# Side-chain replacements in a minibinder for a NusB/RsmB/TIM44 domain

A helical tyrosine, with a phenylalanine one turn away, gave the target site its most distinctive feature. The target was a NusB/RsmB/TIM44 domain-containing protein from Pseudomonadota, and the binder was a helical minibinder of 92 residues. All structures and changes in binding reported here were computed, not measured.

Target sequence: MINQYKGKNNPRVIVIQKLYGKFFNKDEIITFPKHRFKKFIKDIVNGTIERDDIINQEIKNHLNSDVNLKNLDKVFQVIIKSAIFEFLYKPKTSVKIIIKEYLNASNFFIEEAQTKYLNALLDKISKKLRNSNE

Starting binder: MEKEEEEKVLKEAEEIYKEFLENAGKLNLSELFELYVEKVKNIFRKRKKLRKYEKRFDLFIETAGKMKKEDFEEEAISILTLVIKLLKKEKQ

Predicted structure:
């Protein structure tokens, strides 16, 4: 199971990098480097792109009152969209692991106050998408 | 001494930010890229605490060729804002 990477080796870092690039060129054919977890990376990248409308709807439904996401850094937007894809379509990976892995990956891209904010947003939307019961 | 070097790097970053804003309306994307990239790269090299975020800067650089000018400007500003914020944090 692909779930407990720390720091620079987190495959979700590559997911973020690929989604960031795709943000600026929708016609880009995304290539994937050789990687032990290439299939996992590819599934999340392509799935996030393919489900963009659904993901945007979930953000609107559950986070819009907290933040206008379009005002956030684009790398922040990419991170939250990828995490939402995993909440929706990767049920075998626990919420705790998904949040932990994206917070670890985010440390390369956003500063600490933004990471704390990301944690709050991911925690809130995960409760809507996976389980409304605590 | 380290405080003096930190302050110099912060002022340098703030000058780059000001220069970028002044030139954004006057220069094309290629000219802005040349003006901006080496100056910011040098800022990242000067402070160890900024090296953690080199992946963010590298991602911007390798993606810049795909960007419209407006997107390039927004992303460059985001990186400069991050750099300045990190440099100011140490002064607390």
């Amino acid at each position: 199971m692909i779930n407990q990477y720390k720091g620079k080796n987190n495959p979700r870092v590559i997911v973020i990098q690929k989604l960031y690039g795709k943000f600026f060129n929708k016609d880009e054919i995304i290539t994937f480097p050789k990687h032990r977890f290439k299939k996992f990376i590819k599934d999340i990248v392509n799935g996030t792109i393919e489900r963009d409308d659904i993901i945007n709807q979930e953000i609107k439904n559950h986070l819009n009152s907290d933040v206008n996401l379009k005002n956030l850094d684009k790398v922040f937007q990419v991170i939250i969209k990828s995490a939402i894809f995993e909440f929706l379509y990767k049920p075998k990976t626990s919420v705790k692991i998904i949040i932990k892995e994206y917070l670890n990956a985010s440390n390369f891209f956003i500063e600490e106050a933004q990471t704390k904010y990301l944690n709050a947003l991911l925690d809130k939307i995960s409760k809507k998408l996976r389980n409304s019961n605590e | 001494m380290e405080k003096e070097e930190e302050e110099k790097v912060l002022k340098e970053a703030e000058e780059i930010y000001k220069e970028f804003l002044e030139n954004a309306g006057k220069l094309n994307l290629s000219e802005l890229f040349e003006l901006y990239v080496e100056k910011v790269k040098n800022i990242f090299r000067k402070r160890k605490k900024l090296r953690k975020y080199e992946k963010r800067f590298d991602l911007f650089i390798e993606t810049a060729g795909k960007m419209k000018k407006e997107d390039f400007e927004e992303e460059a500003i985001s990186i400069l804002t991050l750099v300045i914020k990190l440099l100011k944090k140490e002064k607390q």

The binder's third and fourth helices faced the site, which comprised aromatic residues (Y20, F24, F108, F109) and charged ones (E28, D73, K74, E111, E112). At each step, replacements were made in the best design so far and were carried forward only if predicted binding improved on it.

## 1. L59R/E75D

Binder L59, in helix 3, lay against target Q17, Y20 and F109. Binder E75, in helix 4, hydrogen-bonded to target Y20 and also touched F24 and K74. With L59R/E75D introduced, the predicted verdict was a large impairment.

The variant could not be placed reliably on the target. Arginine may have brought charge into a largely nonpolar patch while aspartate shortened the reach toward Y20, but the two effects were not separated.

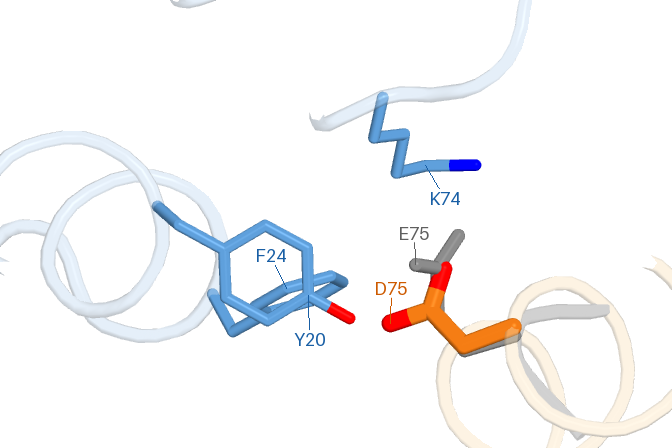
E75D overlaid on the earlier pose near target Y20, F24 and K74, with the old side chain gray, the new one orange and target residues blue. These views use one predicted model apiece and draw its polar contacts as dashes; a bond that most other predictions lack is treated as absent in the text.

## 2. K89E

Binder K89, late in helix 4, formed salt bridges with target E111 and E112. When K89E was tried, modelled binding dropped.

E89 made no lasting contact with the target. Losing the attraction to both glutamates probably accounted for the cost in this design.

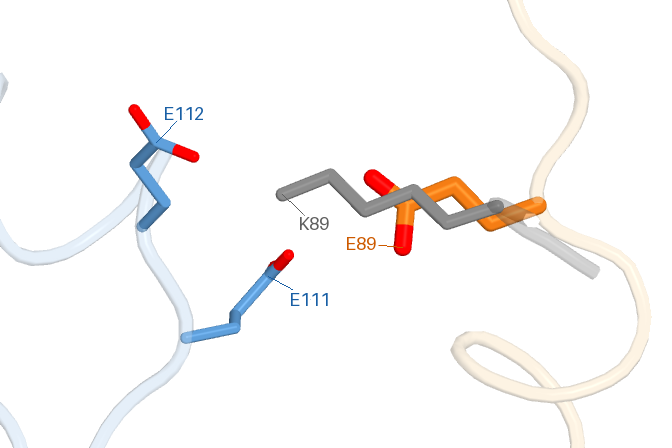
K89E beside target E111 and E112.

## 3. T63I/E75V

Binder T63, in helix 3, shared target Y20 and F24 with binder E75. The T63I/E75V variant was predicted to bind far less tightly than the best design so far.

No dependable binding arrangement emerged. Valine cannot reproduce the glutamate's hydrogen bond to Y20, a plausible cause, although the bulkier isoleucine may also have contributed.

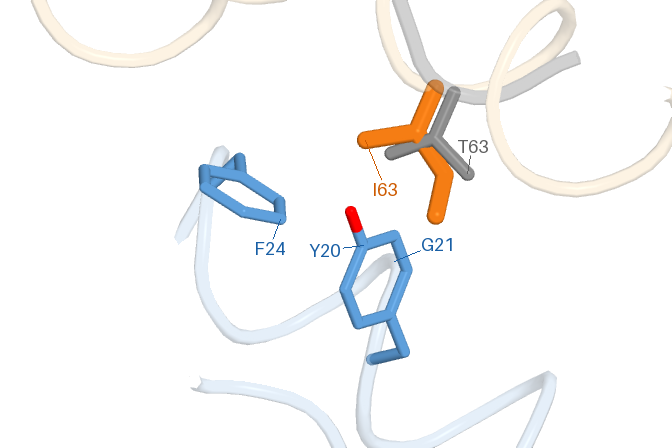
T63I overlaid on the earlier pose, with target Y20, G21 and F24.

## 4. Y53M

Binder Y53, in helix 3, rested against target F108, I110 and E111. The computed effect of Y53M on binding was strongly detrimental.

M53 had no persistent target contact, and the interface rearranged. Binder R56 gained bonds to target Y20 and D73, but binder S78 lost its hydrogen bond to D73, and binder E75 came close to that same acid. The broad tyrosine ring probably anchored this end of the interface in a way flexible methionine could not.

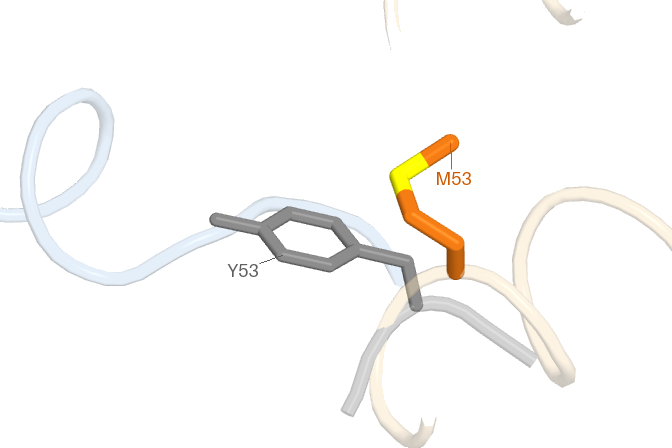
Y53M, with the earlier binder overlaid on the new pose and no target residue near enough to be drawn.

## 5. K52Q/E75D

Binder K52, in helix 3, touched target N107, while binder E75 spanned target Y20, F24 and K74. Introducing K52Q/E75D led to a large predicted impairment.

Q52 hydrogen-bonded to the N107 backbone. D75 kept the hydrogen bond to Y20 but lost the packing around it and sat near target D73, which gained a salt bridge to binder R56 and lost its bond to binder S78. Lost packing and charge repulsion were likely causes, suggesting that a hydrogen bond alone was insufficient, though E75D was not isolated.

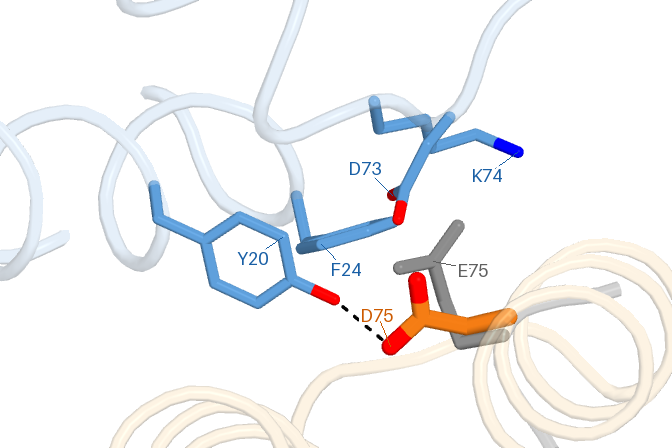
E75D among target Y20, F24, D73 and K74.

## 6. E74D

Binder E74, in helix 4, formed a salt bridge with target K74. With E74D, modelled binding held steady.

The shorter aspartate only grazed the lysine. The bridge therefore seemed to contribute little, as is common where water competes for charged groups.

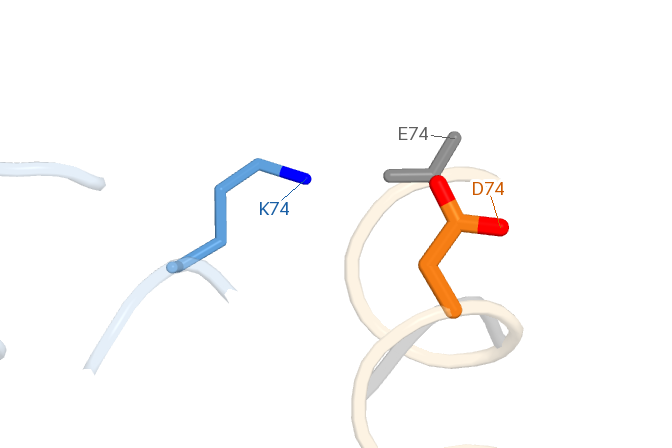
Binder replacement E74D beside target K74.

## 7. T63E/L82S

Binder T63 contacted target Y20 and F24, and binder L82, in helix 4, leaned on target E111. The T63E/L82S variant was expected to bind much less tightly than the best design so far.

Its position on the target was left uncertain. Glutamate may have been unwelcome against the aromatic rings and near target E28, and serine removed nonpolar bulk. Either could have been responsible.

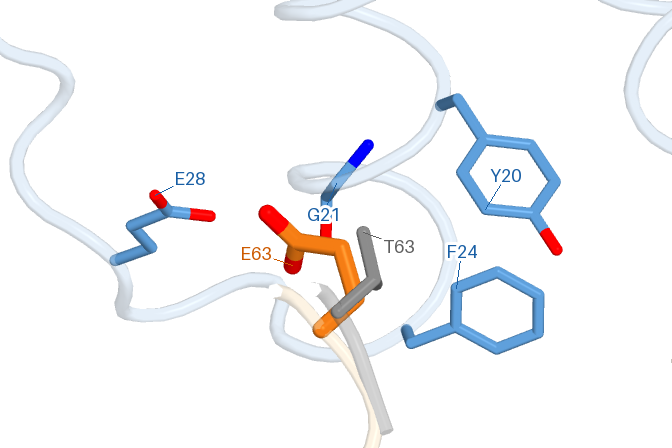
T63E overlaid on the earlier pose, with target Y20, G21, F24 and E28.

## 8. L86V

Binder L86, in helix 4, made only marginal contact with target E111. The predicted effect of L86V was favorable, and the variant became the best design so far.

V86 was equally peripheral, and binder K52 lost its contact with target N107. The contacts did not explain the gain.

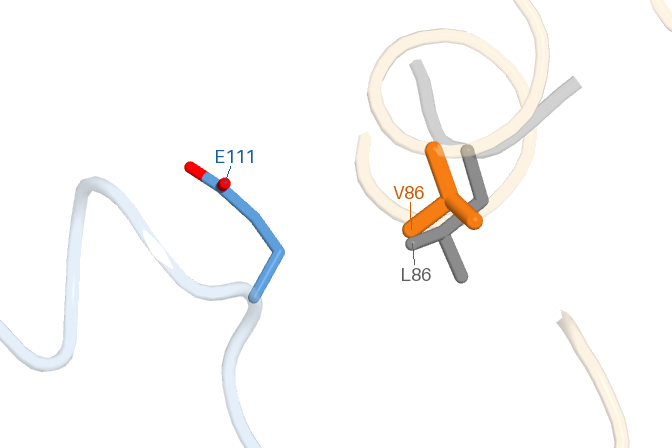
L86V near target E111.

## 9. K55I/T63N

In the L86V design, binder K55 in helix 3 touched target F108, and binder T63 met target Y20 and F24. With K55I/T63N introduced, the computed verdict was improvement, and both replacements were carried forward.

I55 reached target G7, F108 and F109, while N63 kept the threonine's partners. Binder K52 and Y53 also gained contact with F108, and Y53 with F109, although Y53 left E111 and binder M67 left Y20. A branched hydrocarbon plausibly suited the phenylalanines better than lysine had, but neither replacement was tested alone.

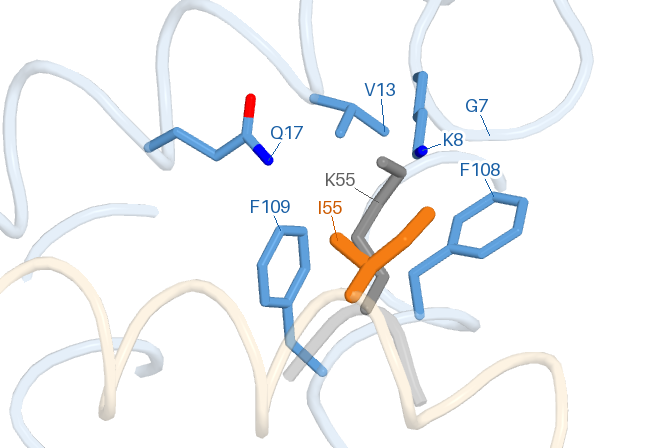
K55I with target G7, K8, V13, Q17, F108 and F109.

## 10. Y36F/K89E

Binder Y36, in helix 2, had no regular target contact, and binder K89 now bridged to target E112 alone. When Y36F/K89E was tried, modelled binding stayed about level.

F36 remained off the interface, and E89 lay near the like charge of target E111. Binder Y53 gained contact with E111, and binder I55 with target K8. Charge reversal cost less than in step 2, perhaps because the lysine now had less pairing to lose.

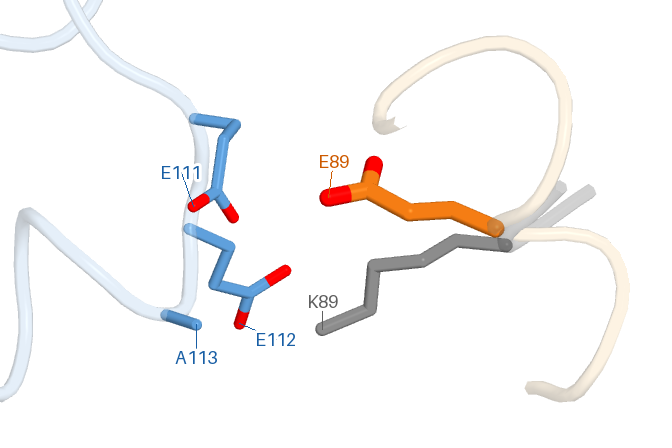
K89E with target E111, E112 and A113.

## 11. K52Y/E75L

Binder K52 touched target N107 and F108. Binder E75 retained its Y20 hydrogen bond and F24 contact, and now also formed a salt bridge with target K74. The K52Y/E75L variant was predicted to bind far more weakly than the best design so far.

No trustworthy complex was obtained. Leucine offers bulk but neither polar interaction, which fitted the earlier losses at position 75, though the tyrosine's share remained unknown.

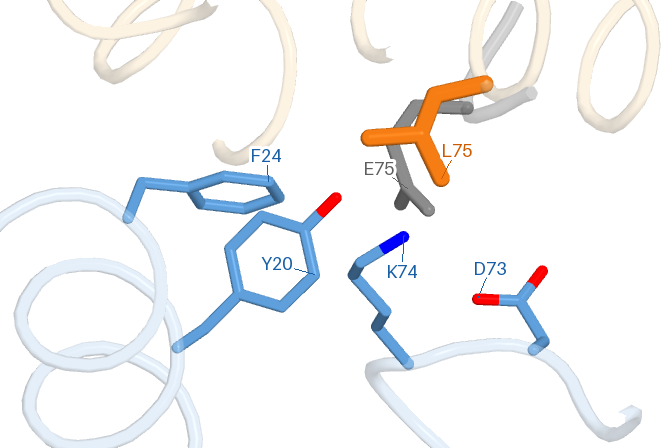
E75L with target Y20, F24, D73 and K74.

## 12. R56I

Binder R56, in helix 3, lay along target V75 and F109 and hydrogen-bonded to the F109 backbone. The computed effect of R56I was detrimental.

I56 kept the nonpolar contacts but could not make the hydrogen bond. Binder Y53 also lost its contact with F109 and its hydrogen bond to the backbone of target I110. Arginine thus appeared to secure this stretch of target backbone and help position the tyrosine.

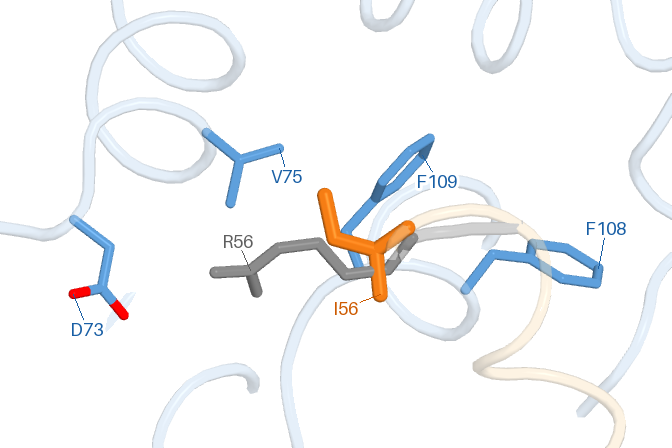
R56I with target D73, V75, F108 and F109.

## 13. K3R/K89E

Binder K3, in helix 1, lay outside the interface, and binder K89 paired with target E112. Introducing K3R/K89E brought no appreciable change in predicted binding.

R3 likewise stayed clear of the target. E89 approached both E111 and E112 without evident penalty, possibly because solvent screened the repulsion at the rim.

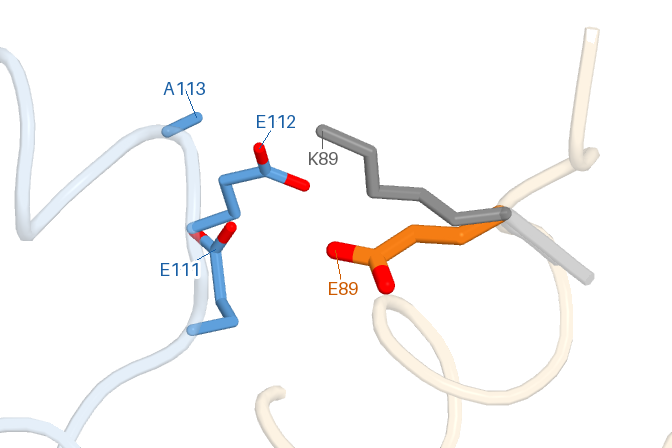
K89E near target E111, E112 and A113.

## 14. K89R

Binder K89, with its salt bridge to target E112, was next replaced by arginine. Binding held steady in the model.

R89 bridged to both E111 and E112. The added pairing brought no clear benefit, suggesting that charge here mattered little in this design.

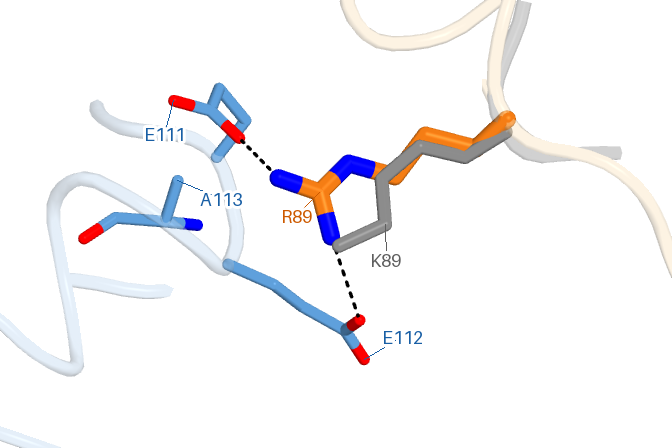
K89R with target E111, E112 and A113.

## 15. I55A/N63V

Binder I55 contacted target G7, F108 and F109, and binder N63 contacted target Y20 and F24. The I55A/N63V variant was predicted to bind less tightly than the best design so far.

A55 only brushed target K6 and the two phenylalanines, and binder K52 and Y53 lost their hold on that aromatic pair. V63 kept Y20 and F24 and added target G21. Reduced bulk at position 55 was the likelier cause, though it was not isolated.

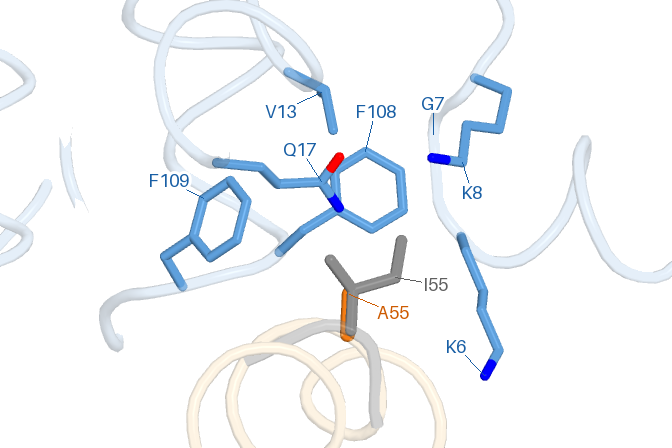
I55A with target K6, G7, K8, V13, Q17, F108 and F109.

## 16. R51E/K89E

Binder R51, in helix 3, did not consistently touch the target, whereas binder K89 paired with target E112. The modelled effect of R51E/K89E was essentially neutral.

E51 stayed unengaged, E89 again sat near target E111 and E112, and binder M67 regained target Y20. Both positions seemed tolerant of charge reversal in this background.

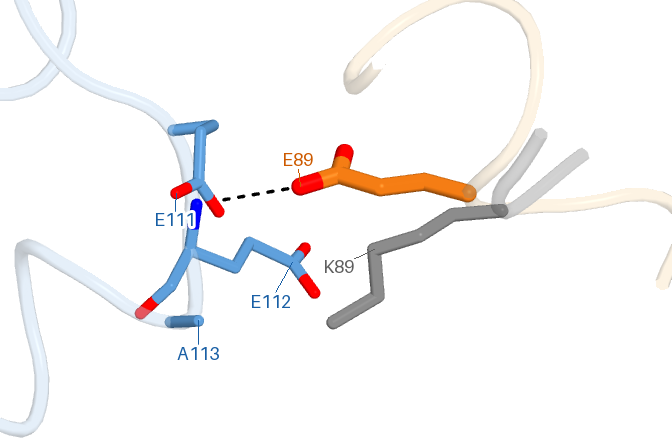
K89E alongside target E111, E112 and A113.

## 17. K66Y

Binder K66, at the end of helix 3, touched target F24 and formed a salt bridge with target E28. With K66Y introduced, the predicted verdict was little or no change.

Y66 lay against F24 and N25, and binder M67 reached target Y20. The E28 bridge disappeared, as did binder N63's contact with F24 and binder E75's bridge to target K74. New packing may have offset these losses.

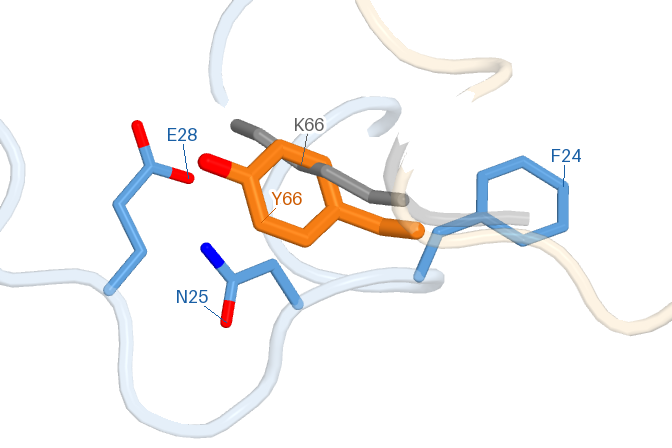
K66Y with target F24, N25 and E28.

## 18. N63H/D71E

Binder N63 met target Y20 and F24, and binder D71, early in helix 4, touched F24. When N63H/D71E was tried, computed binding remained about the same.

H63 kept both aromatic contacts, added target G21 and hydrogen-bonded to target N25, while E71 stayed against F24. The site apparently accommodated larger polar side chains here without rewarding them.

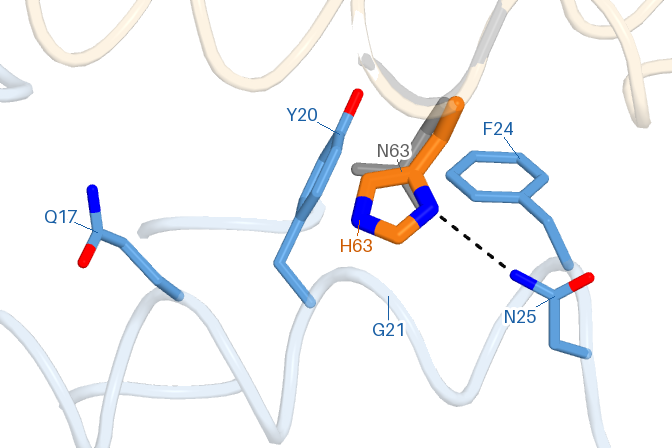
N63H with target Q17, Y20, G21, F24 and N25.

## Final design and target preferences

The best design overall came from step 9 and carried K55I/T63N/L86V. It was predicted to bind better than the starting design, and its interface was modelled with confidence.

Final binder: MEKEEEEKVLKEAEEIYKEFLENAGKLNLSELFELYVEKVKNIFRKRKKLRKYEIRFDLFIENAGKMKKEDFEEEAISILTLVIKVLKKEKQ

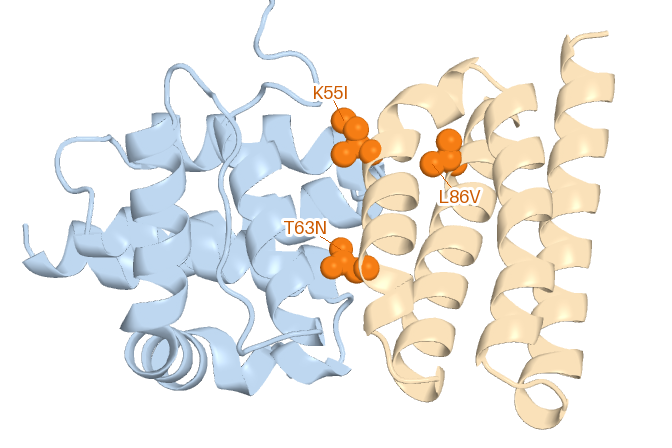
The final complex, with the target pale blue, the binder pale orange and side chains differing from the start as orange spheres.

The predictions favored a binder that covered both aromatic pairs of the target. At target F108 and F109, they favored an aromatic ring at binder position 53 and arginine at 56, each hydrogen-bonding to the target backbone. The branched nonpolar I55 probably reinforced this patch.

At target Y20 and F24, they favored binder E75, which combined reach, packing and a hydrogen bond. Every variant that changed it fared far worse in the predictions, although each carried a second replacement. Binder position 63 accommodated neutral polar side chains. L59 and L82 seemed prudent to retain, on the evidence of paired replacements only, and V86 was favored for reasons the contacts did not reveal.

Salt bridges from binder positions 66, 74 and 89 appeared secondary, although reversing the charge at 89 hurt predicted binding in the starting design. The changes to avoid were removing the ring at 53 or the hydrogen-bond donor at 56 and, by inference, shrinking 55, shortening 75 or making it nonpolar, and placing charge at 59 or 63.